# Mutating a minibinder against a copper chaperone

The target was a copper chaperone from Pseudomonadota.

Target sequence: MYDFQVNDMTCGHCVATVEKAVKGVDPSAKVAIDLGSHAVKIESDKPAASFAKAIVDVGYTGELRG

Starting binder sequence: SPLEEKYYKKIAEKYANGKILEAVKLIEELYKKTKDPKLKKELKIMKKDAKNHIKTVKKMSPEQRRRANRNFAKAYAENSPEFKGLEKYLQ

Folding the sequences together gives this model.
């Protein structure tokens, strides 16, 4: 399970954009996003770097915590 | 509609200049002219989101803030049917 901090994710529609980006890497990933904490938690066999890149590609910053 | 397009141009200009609350005020004016209940619902959501967004971007550098402001507007245009027409005026 990956845990990204995406502090520039500021609204529910922003969450939708990030979720779509994550699903673009792995459509079967389980994704949980908490707007209040700015946490994006991902269950996937794909590399964490792929998700980090996808988040950057849609314009957000993502810091992997674990 | 021509009325909506006129407002979307102004709204996009406000977002491009970082004037998030002015953009929200223009959407409120559009609601008052159209009385569209779907726009009323989105306005309520956007007001809350705008307050949170402004607080969050206050800590950012000017460059980071400009990116975040654009992303805020694009997120609405991409994910809200009521604001889909805004997309073509955003860069």
């Amino acid at each position: 399970m990956y845990d990204f901090q995406v502090n520039d994710m500021t609204c529910g529609h922003c969450v939708a954009t990030v979720e779509k980006a994550v699903k673009g890497v792995d459509p079967s990933a389980k994704v949980a996003i908490d707007l209040g904490s700015h946490a994006v938690k991902i269950e996937s066999d794909k590399p964490a770097a792929s998700f980090a890149k996808a988040i950057v590609d849609v314009g957000y910053t993502g810091e992997l915590r674990g | 509609s021509p009325l909506e397009e006129k407002y979307y141009k102004k709204i996009a200009e406000k977002y491009a200049n970082g004037k998030i609350l002015e953009a929200v005020k223009l959407i409120e004016e559009l609601y008052k002219k159209t009385k569209d209940p779907k726009l009323k619902k989105e306005l309520k959501i956007m007001k809350k989101d705008a307050k949170n967004h402004i607080k969050t971007v206050k800590k950012m550098s000017p460059e980071q803030r400009r990116r975040a402001n654009r992303n805020f507007a694009k997120a609405y245009a991409e994910n809200s049917p009521e604001f889909k027409g805004l997309e073509k005026y955003l860069q």

All structures and binding outcomes here were computed, and none was checked by experiment.

## 1. T56V/F72I

Where T56V/F72I was made in the starting binder, predicted affinity climbed. On binder helix 3, V56 lay against target T10, as threonine had. On helix 4, F72 had touched target C11, whereas I72 reached C14 as well, suggesting that a branched aliphatic side chain fitted these cysteines better than a flat ring. Binder E78 also gained a hydrogen bond to target T17, while binder Y76 lost contact with C11. Neither mutation could be credited alone, and together they formed the new parent.

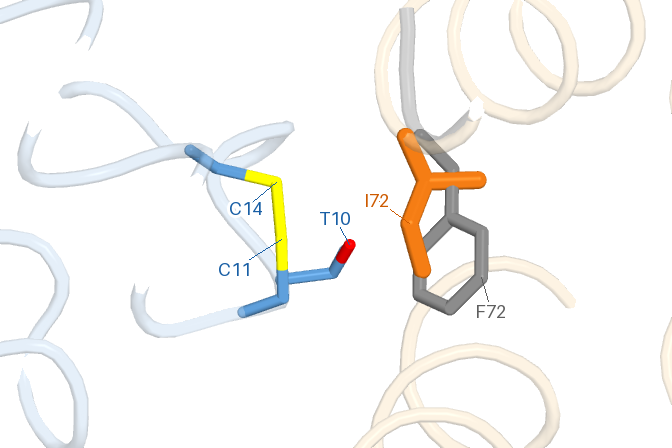
F72I beside target T10, C11 and C14, with the old side chain in gray, the new one in orange and target residues in blue. Each close-up shows one of several predicted models, with close polar atoms joined by dashes; a bond that most other predictions lack is treated as absent in the text.

## 2. E42Q/H53N/R67S

The E42Q/H53N/R67S variant was compared with the parent, and its predicted binding was judged far worse. In the parent, E42 had donated or accepted a hydrogen bond with target H13, H53 had bonded to and leaned on target T10, and R67 had formed a salt bridge with target D8. The variant could not be placed reliably on the target. Removing the charges while shortening H53 may have stripped away too much polar support. The parent was kept.

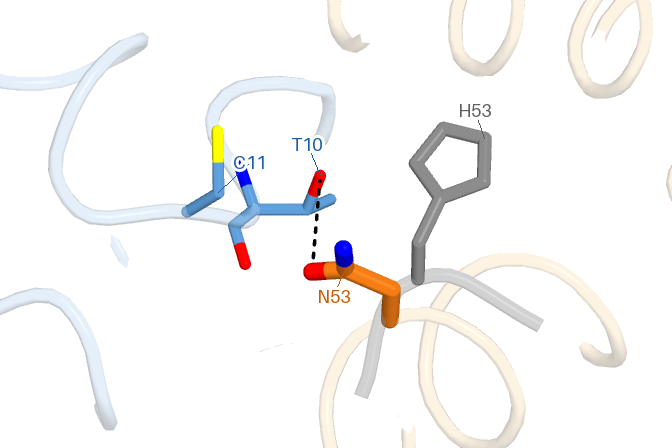
H53N with target T10 and C11.

## 3. K38G

The K38G mutant was classified as neutral for predicted affinity. Neither lysine nor glycine at this helix 3 position made a lasting contact with the target. Glycine often destabilizes a helix, but no such cost showed in the comparison. The mutation was not adopted at this step.

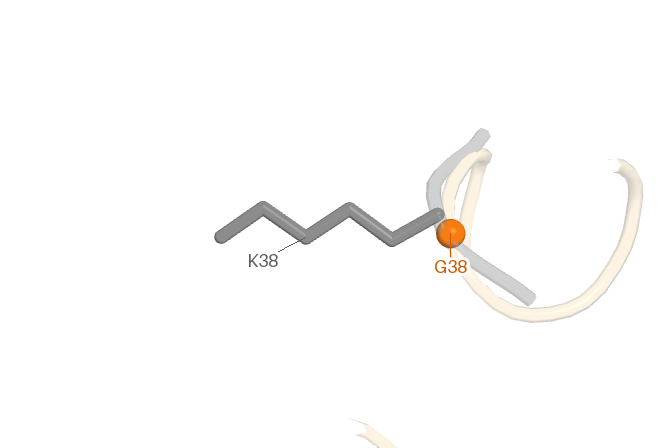
K38G, with no target residue near enough to draw.

## 4. E5D/A23G/K38G

When E5D/A23G/K38G was introduced into the parent, modelled binding improved. These positions, on binder helices 1, 2 and 3 respectively, had no persistent target contact before or after, so the contacts did not explain the gain. Since K38G alone had been neutral, the benefit presumably required E5D, A23G or some interplay within the set. All three mutations were carried forward.

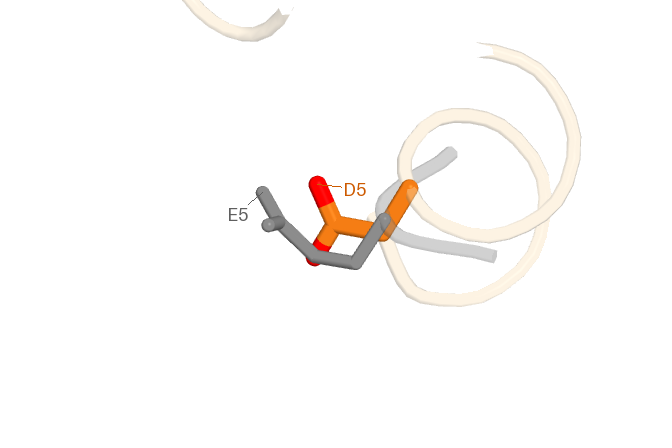
E5D, with no target residue within drawing range.

## 5. N71Y/Y76S

With N71Y/Y76S in place, predicted affinity fell steeply. On the parent's helix 4, N71 had hydrogen-bonded to the backbone of target G59 and rested on Y60, while binder Y76 had covered target H13. No dependable bound arrangement emerged for the variant. A bulky ring at 71 may have crowded the target loop, and serine at 76 may have been too short to reach H13, but their effects could not be separated. The pair was dropped.

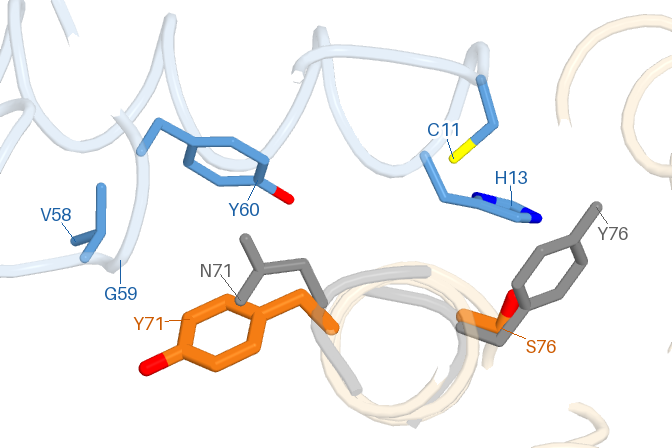
N71Y/Y76S with target C11, H13, V58, G59 and Y60.

## 6. I54V/N71K

Set against the parent, I54V/N71K was judged far worse in predicted binding. Position 54, on binder helix 3, made no steady target contact in either form. Binder K71 kept the hydrogen bond to the target G59 backbone and the contact with Y60, and added a salt bridge to target D8. Further along helix 4, however, E78 lost its bond to target T17. Accommodating the longer lysine may have shifted the helix, or V54 may have loosened the binder's own packing. A new salt bridge was no guarantee of a better design, and the parent stayed.

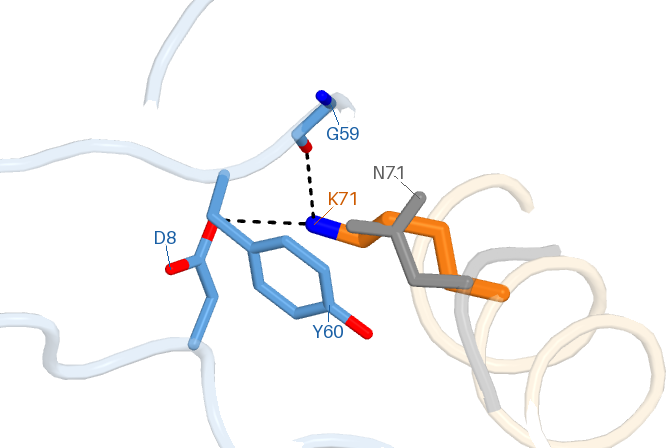
N71K with target D8, G59 and Y60.

## 7. V56H/I72V/N79Q

The prediction classed V56H/I72V/N79Q as strongly affinity-reducing. Binder H56 gained a hydrogen bond to target H38 but left T10, and the smaller V72 held target C11 without reaching C14.

On helix 4, N79 had hydrogen-bonded to the backbone of target H13 and to T17 and K20. Q79 still lay against target H13 and A16, but of those bonds it kept only the one to T17. Glutamine carries the same amide one carbon further out, which plausibly spoiled the geometry, although any of the mutations could have contributed. None was retained.

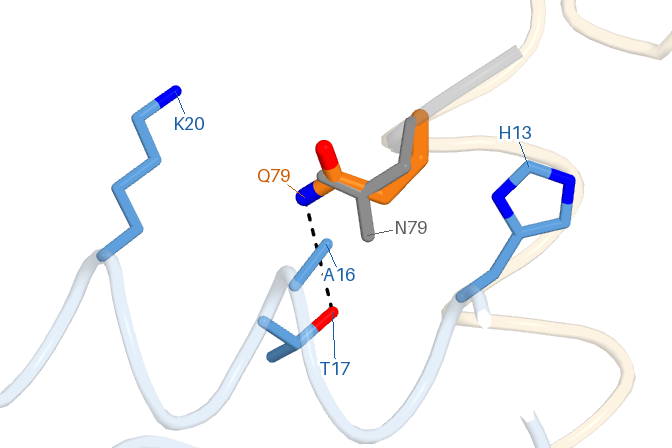
N79Q with target H13, A16, T17 and K20.

## 8. A75Y/Y76Q

When A75Y/Y76Q was introduced, computed binding was greatly weakened. The small methyl group of binder A75 had nestled against target H13 and C14, with neighboring Y76 also touching H13. The variant's position on the target was too uncertain to assign contacts. There was probably little room for tyrosine at 75, and losing the ring at 76 may have added to the damage. The parent was unchanged.

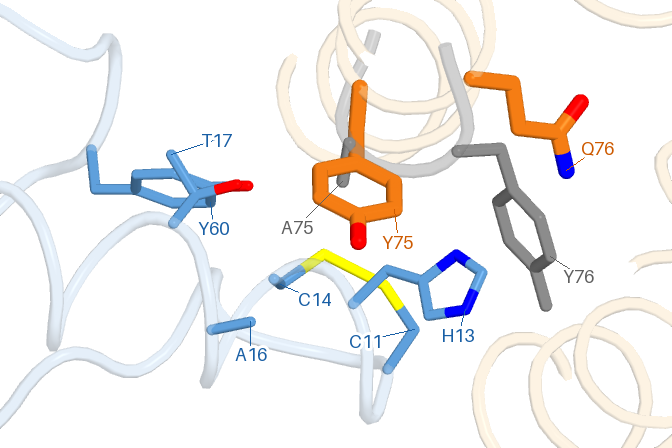
A75Y/Y76Q with target C11, H13, C14, A16, T17 and Y60.

## 9. I27A

Where I27A was made, the binder's predicted affinity rose. This helix 2 position had no sustained contact with the target as either residue. Elsewhere, though, binder D49 gained a hydrogen bond to the backbone of target G12, and binder S80 came to rest on target H13. Trimming the side chain may have let the binder's helices settle differently, adjusting the interface indirectly. This variant became the parent.

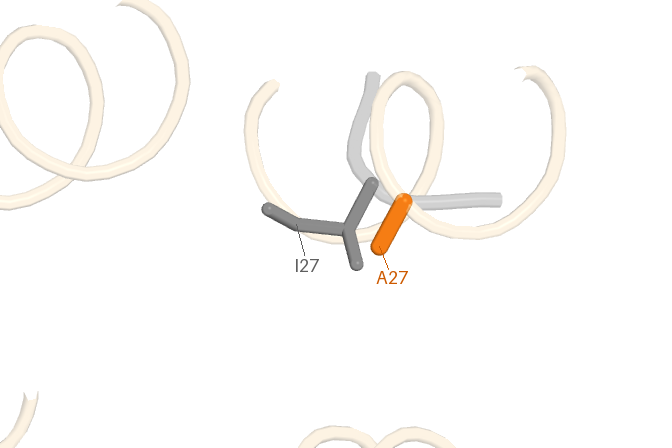
I27A, with no target residue close enough to appear.

## 10. I72Y/Y76M

The I72Y/Y76M variant was assessed against the parent, and its modelled binding came out worse. Binder Y72 touched target C11 but not C14, just as phenylalanine and valine had, supporting the inference that isoleucine had the shape to span the cysteines. Binder M76 still met target H13, while binder S80 lost its contact there, so position 72 could not take all the blame. Both mutations were set aside.

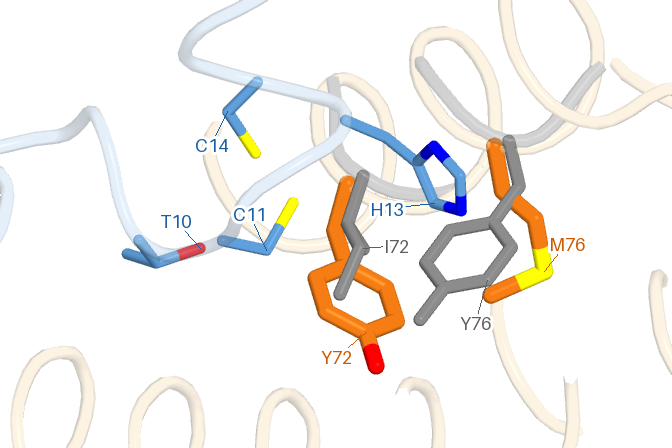
I72Y/Y76M with target T10, C11, H13 and C14.

## 11. H53Y

H53Y was classified as sharply lowering predicted affinity. On binder helix 3, histidine had both pressed against target T10 and hydrogen-bonded to it. Tyrosine preserved the packing but lost the bond. As the only mutation, it pointed directly to position 53: a compact ring with well-placed nitrogens apparently suited the polar threonine better than a longer ring with a hydroxyl at its tip. The parent kept H53.

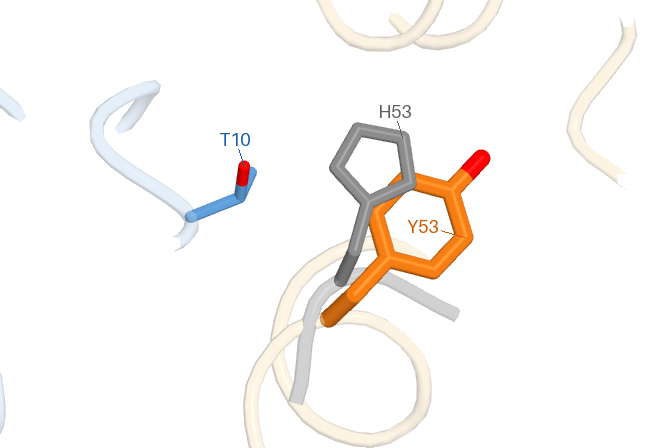
H53Y beside target T10.

## 12. E78N

When E78N was introduced into the parent, predicted binding was left essentially unchanged. On binder helix 4, E78 had hydrogen-bonded to target T17, whereas the shorter N78 only grazed target K20. The bond from binder D49 to the target G12 backbone also disappeared. These bonds therefore seemed dispensable, which made the lost E78 bond an unlikely sole explanation for step 6. E78N was not carried forward.

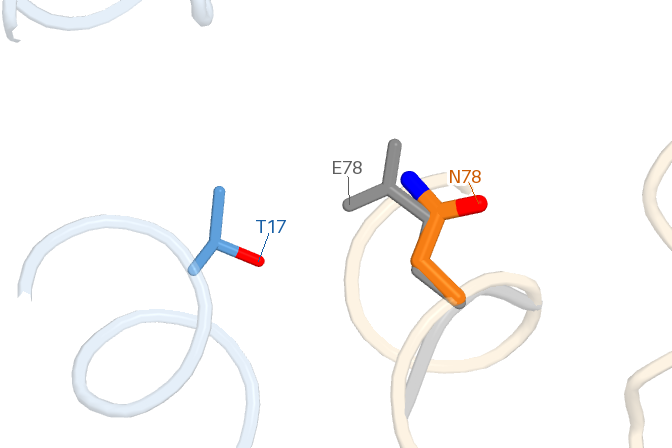
E78N beside target T17.

## 13. H53Y/N71W

Where H53Y/N71W was made, expected affinity dropped severely. The parent had used H53 to bond to target T10 and N71 to bond to the target G59 backbone, and with large aromatics at both positions no trustworthy complex was obtained. H53Y had been very damaging alone, so the share due to tryptophan was unclear, though its bulk may have hindered docking further. The variant was discarded.

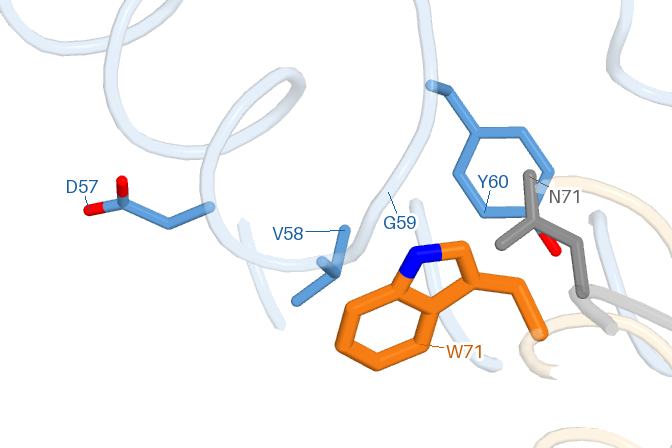
N71W with target D57, V58, G59 and Y60.

## 14. P2M/Y15M

Compared with the parent, P2M/Y15M was judged better in predicted binding. Both positions lay on binder helix 1, and neither engaged the target consistently before or after. The only contact change was the loss of the bond from binder D49 to the target G12 backbone, which did not account for an improvement. The double mutant became the parent.

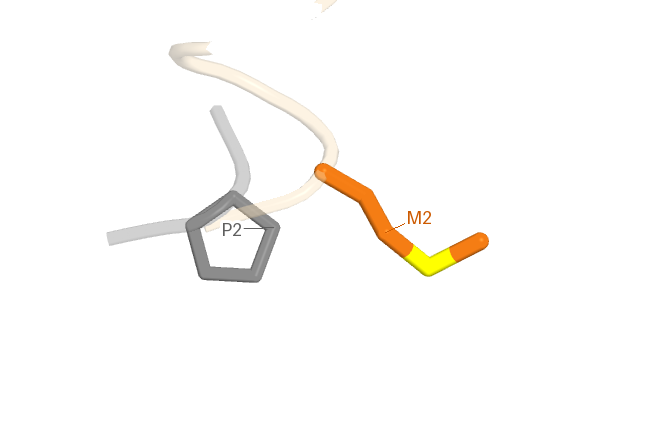
P2M, with no target residue near enough to show.

## 15. V57L/N71L

The V57L/N71L mutant was predicted to be affinity-reducing. Position 57, on binder helix 3, remained without a stable target contact. Binder L71 lay against target D8, G59 and Y60, but its hydrocarbon side chain could not reproduce asparagine's hydrogen bond to the G59 backbone. That loss was a plausible cause, although L57 could have contributed. Binder D49 regained its bond to target G12 without rescuing the variant, and the parent stood.

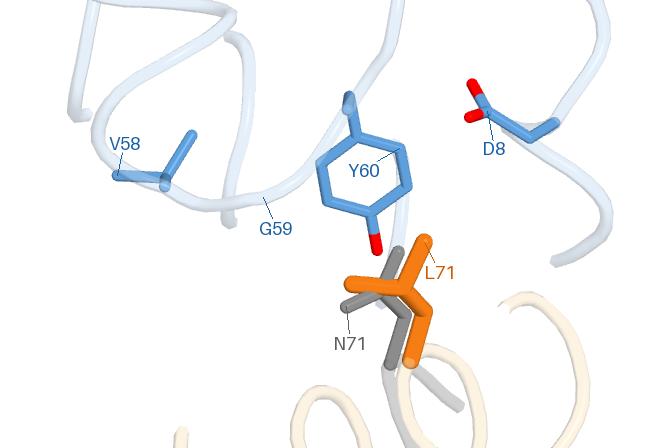
N71L with target D8, V58, G59 and Y60.

## 16. Y76W/N79E

Introducing Y76W/N79E weakened modelled binding by a wide margin. Binder W76 stayed on target H13. Binder E79 lay against target H13, A16 and K20 and formed a salt bridge with the lysine, but lost the hydrogen bonds to the H13 backbone and T17. Unlike asparagine, a charged glutamate cannot donate a hydrogen bond to a backbone carbonyl, which may have mattered, as may the bulk of W76. Binder E78 also let go of target T17, while binder D49 bonded to target G12. Neither mutation was kept.

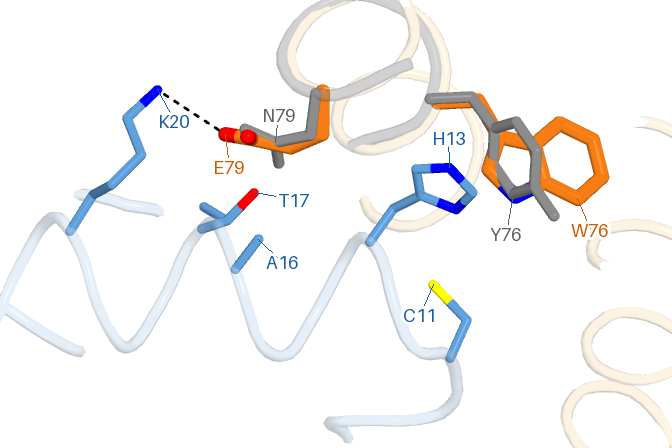
Y76W/N79E with target C11, H13, A16, T17 and K20.

## 17. N52L/N79Q

With N52L/N79Q, predicted affinity declined steeply. On binder helix 3, L52 traded asparagine's hydrogen bond to the target T10 backbone for nonpolar contact with T10 and L35. Binder Q79 still touched target H13 and A16 but made none of N79's hydrogen bonds. Again binder E78 lost target T17 and binder D49 gained target G12. Packing seemed a poor substitute for the polar contacts, although the cost could not be divided between the mutations. The parent was retained.

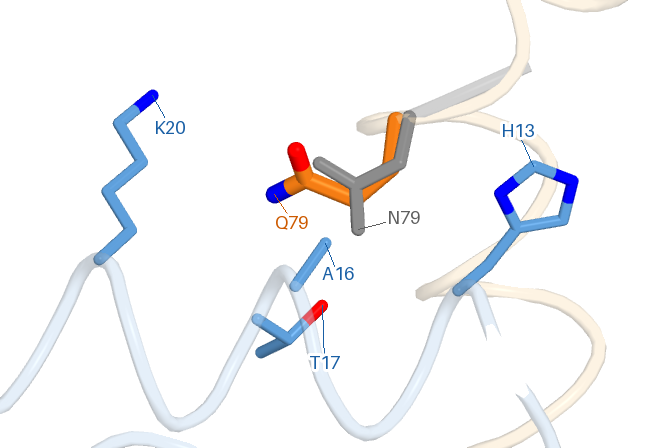
N79Q among target H13, A16, T17 and K20.

## 18. N71Q

The N71Q variant was weighed against the parent, and its predicted binding was judged worse. Binder Q71 rested on target G59 and Y60, but its hydrogen bond moved to the backbone of target V58, while binder R67 took up a bond to the G59 backbone. Since the amide was conserved, the extra length was the likely problem. This agreed with the other replacements at 71, all larger than asparagine, including the lysine that had kept the G59 bond. The parent kept N71.

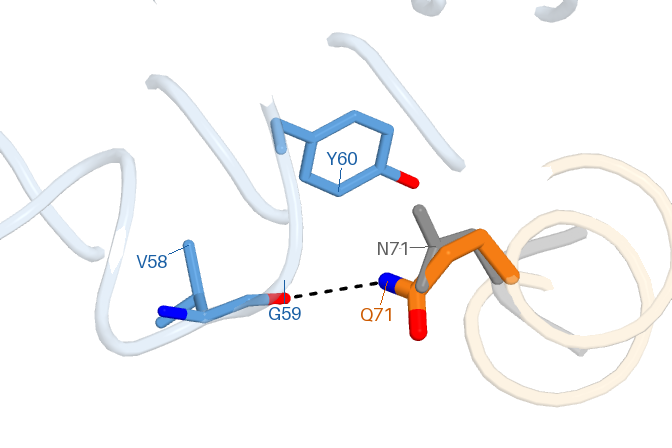
N71Q with target V58, G59 and Y60.

## The highest-ranked design

The best design was the parent established in step 14, carrying P2M/E5D/Y15M/A23G/I27A/K38G/T56V/F72I. Its predicted binding was far better than that of the start, and its interface was modelled with confidence.

Final binder sequence: SMLEDKYYKKIAEKMANGKILEGVKLAEELYKKTKDPGLKKELKIMKKDAKNHIKVVKKMSPEQRRRANRNIAKAYAENSPEFKGLEKYLQ

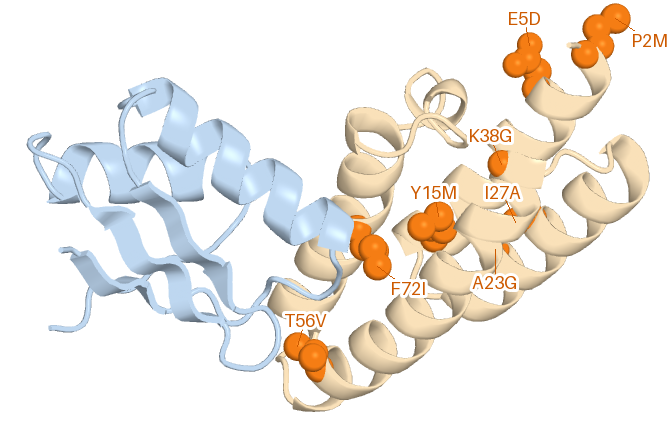
The whole final complex, with the target in pale blue, the binder in pale orange and side chains that differ from the start as orange spheres.

## What this target wanted from a binder

The predictions favored short, precisely placed polar side chains on binder helices 3 and 4. The clearest evidence, from single mutations, supported histidine at 53 against target T10 and asparagine at 71 against the target G59 backbone. Combined mutations also pointed to asparagine at 79, bonding to target H13, T17 and K20, and more tentatively to binder N52 at the target T10 backbone and binder E42 at target H13.

Around target C11, H13 and C14, the favored designs offered a close fit: isoleucine at binder position 72 to span the cysteines, a small alanine at 75, and tyrosine at 76 against H13. Nearby, binder V56 covered target T10. None of these preferences was tested in isolation. Binder position 78 tolerated asparagine, and some changes away from the interface, notably I27A, improved predicted binding.

The predictions argued against larger residues at binder positions 71, 75 and 79, aromatic rings at 72, and tyrosine at 53. They also argued against judging a mutation by an added salt bridge or nonpolar contact, since several variants gained one and still ranked far below their parent.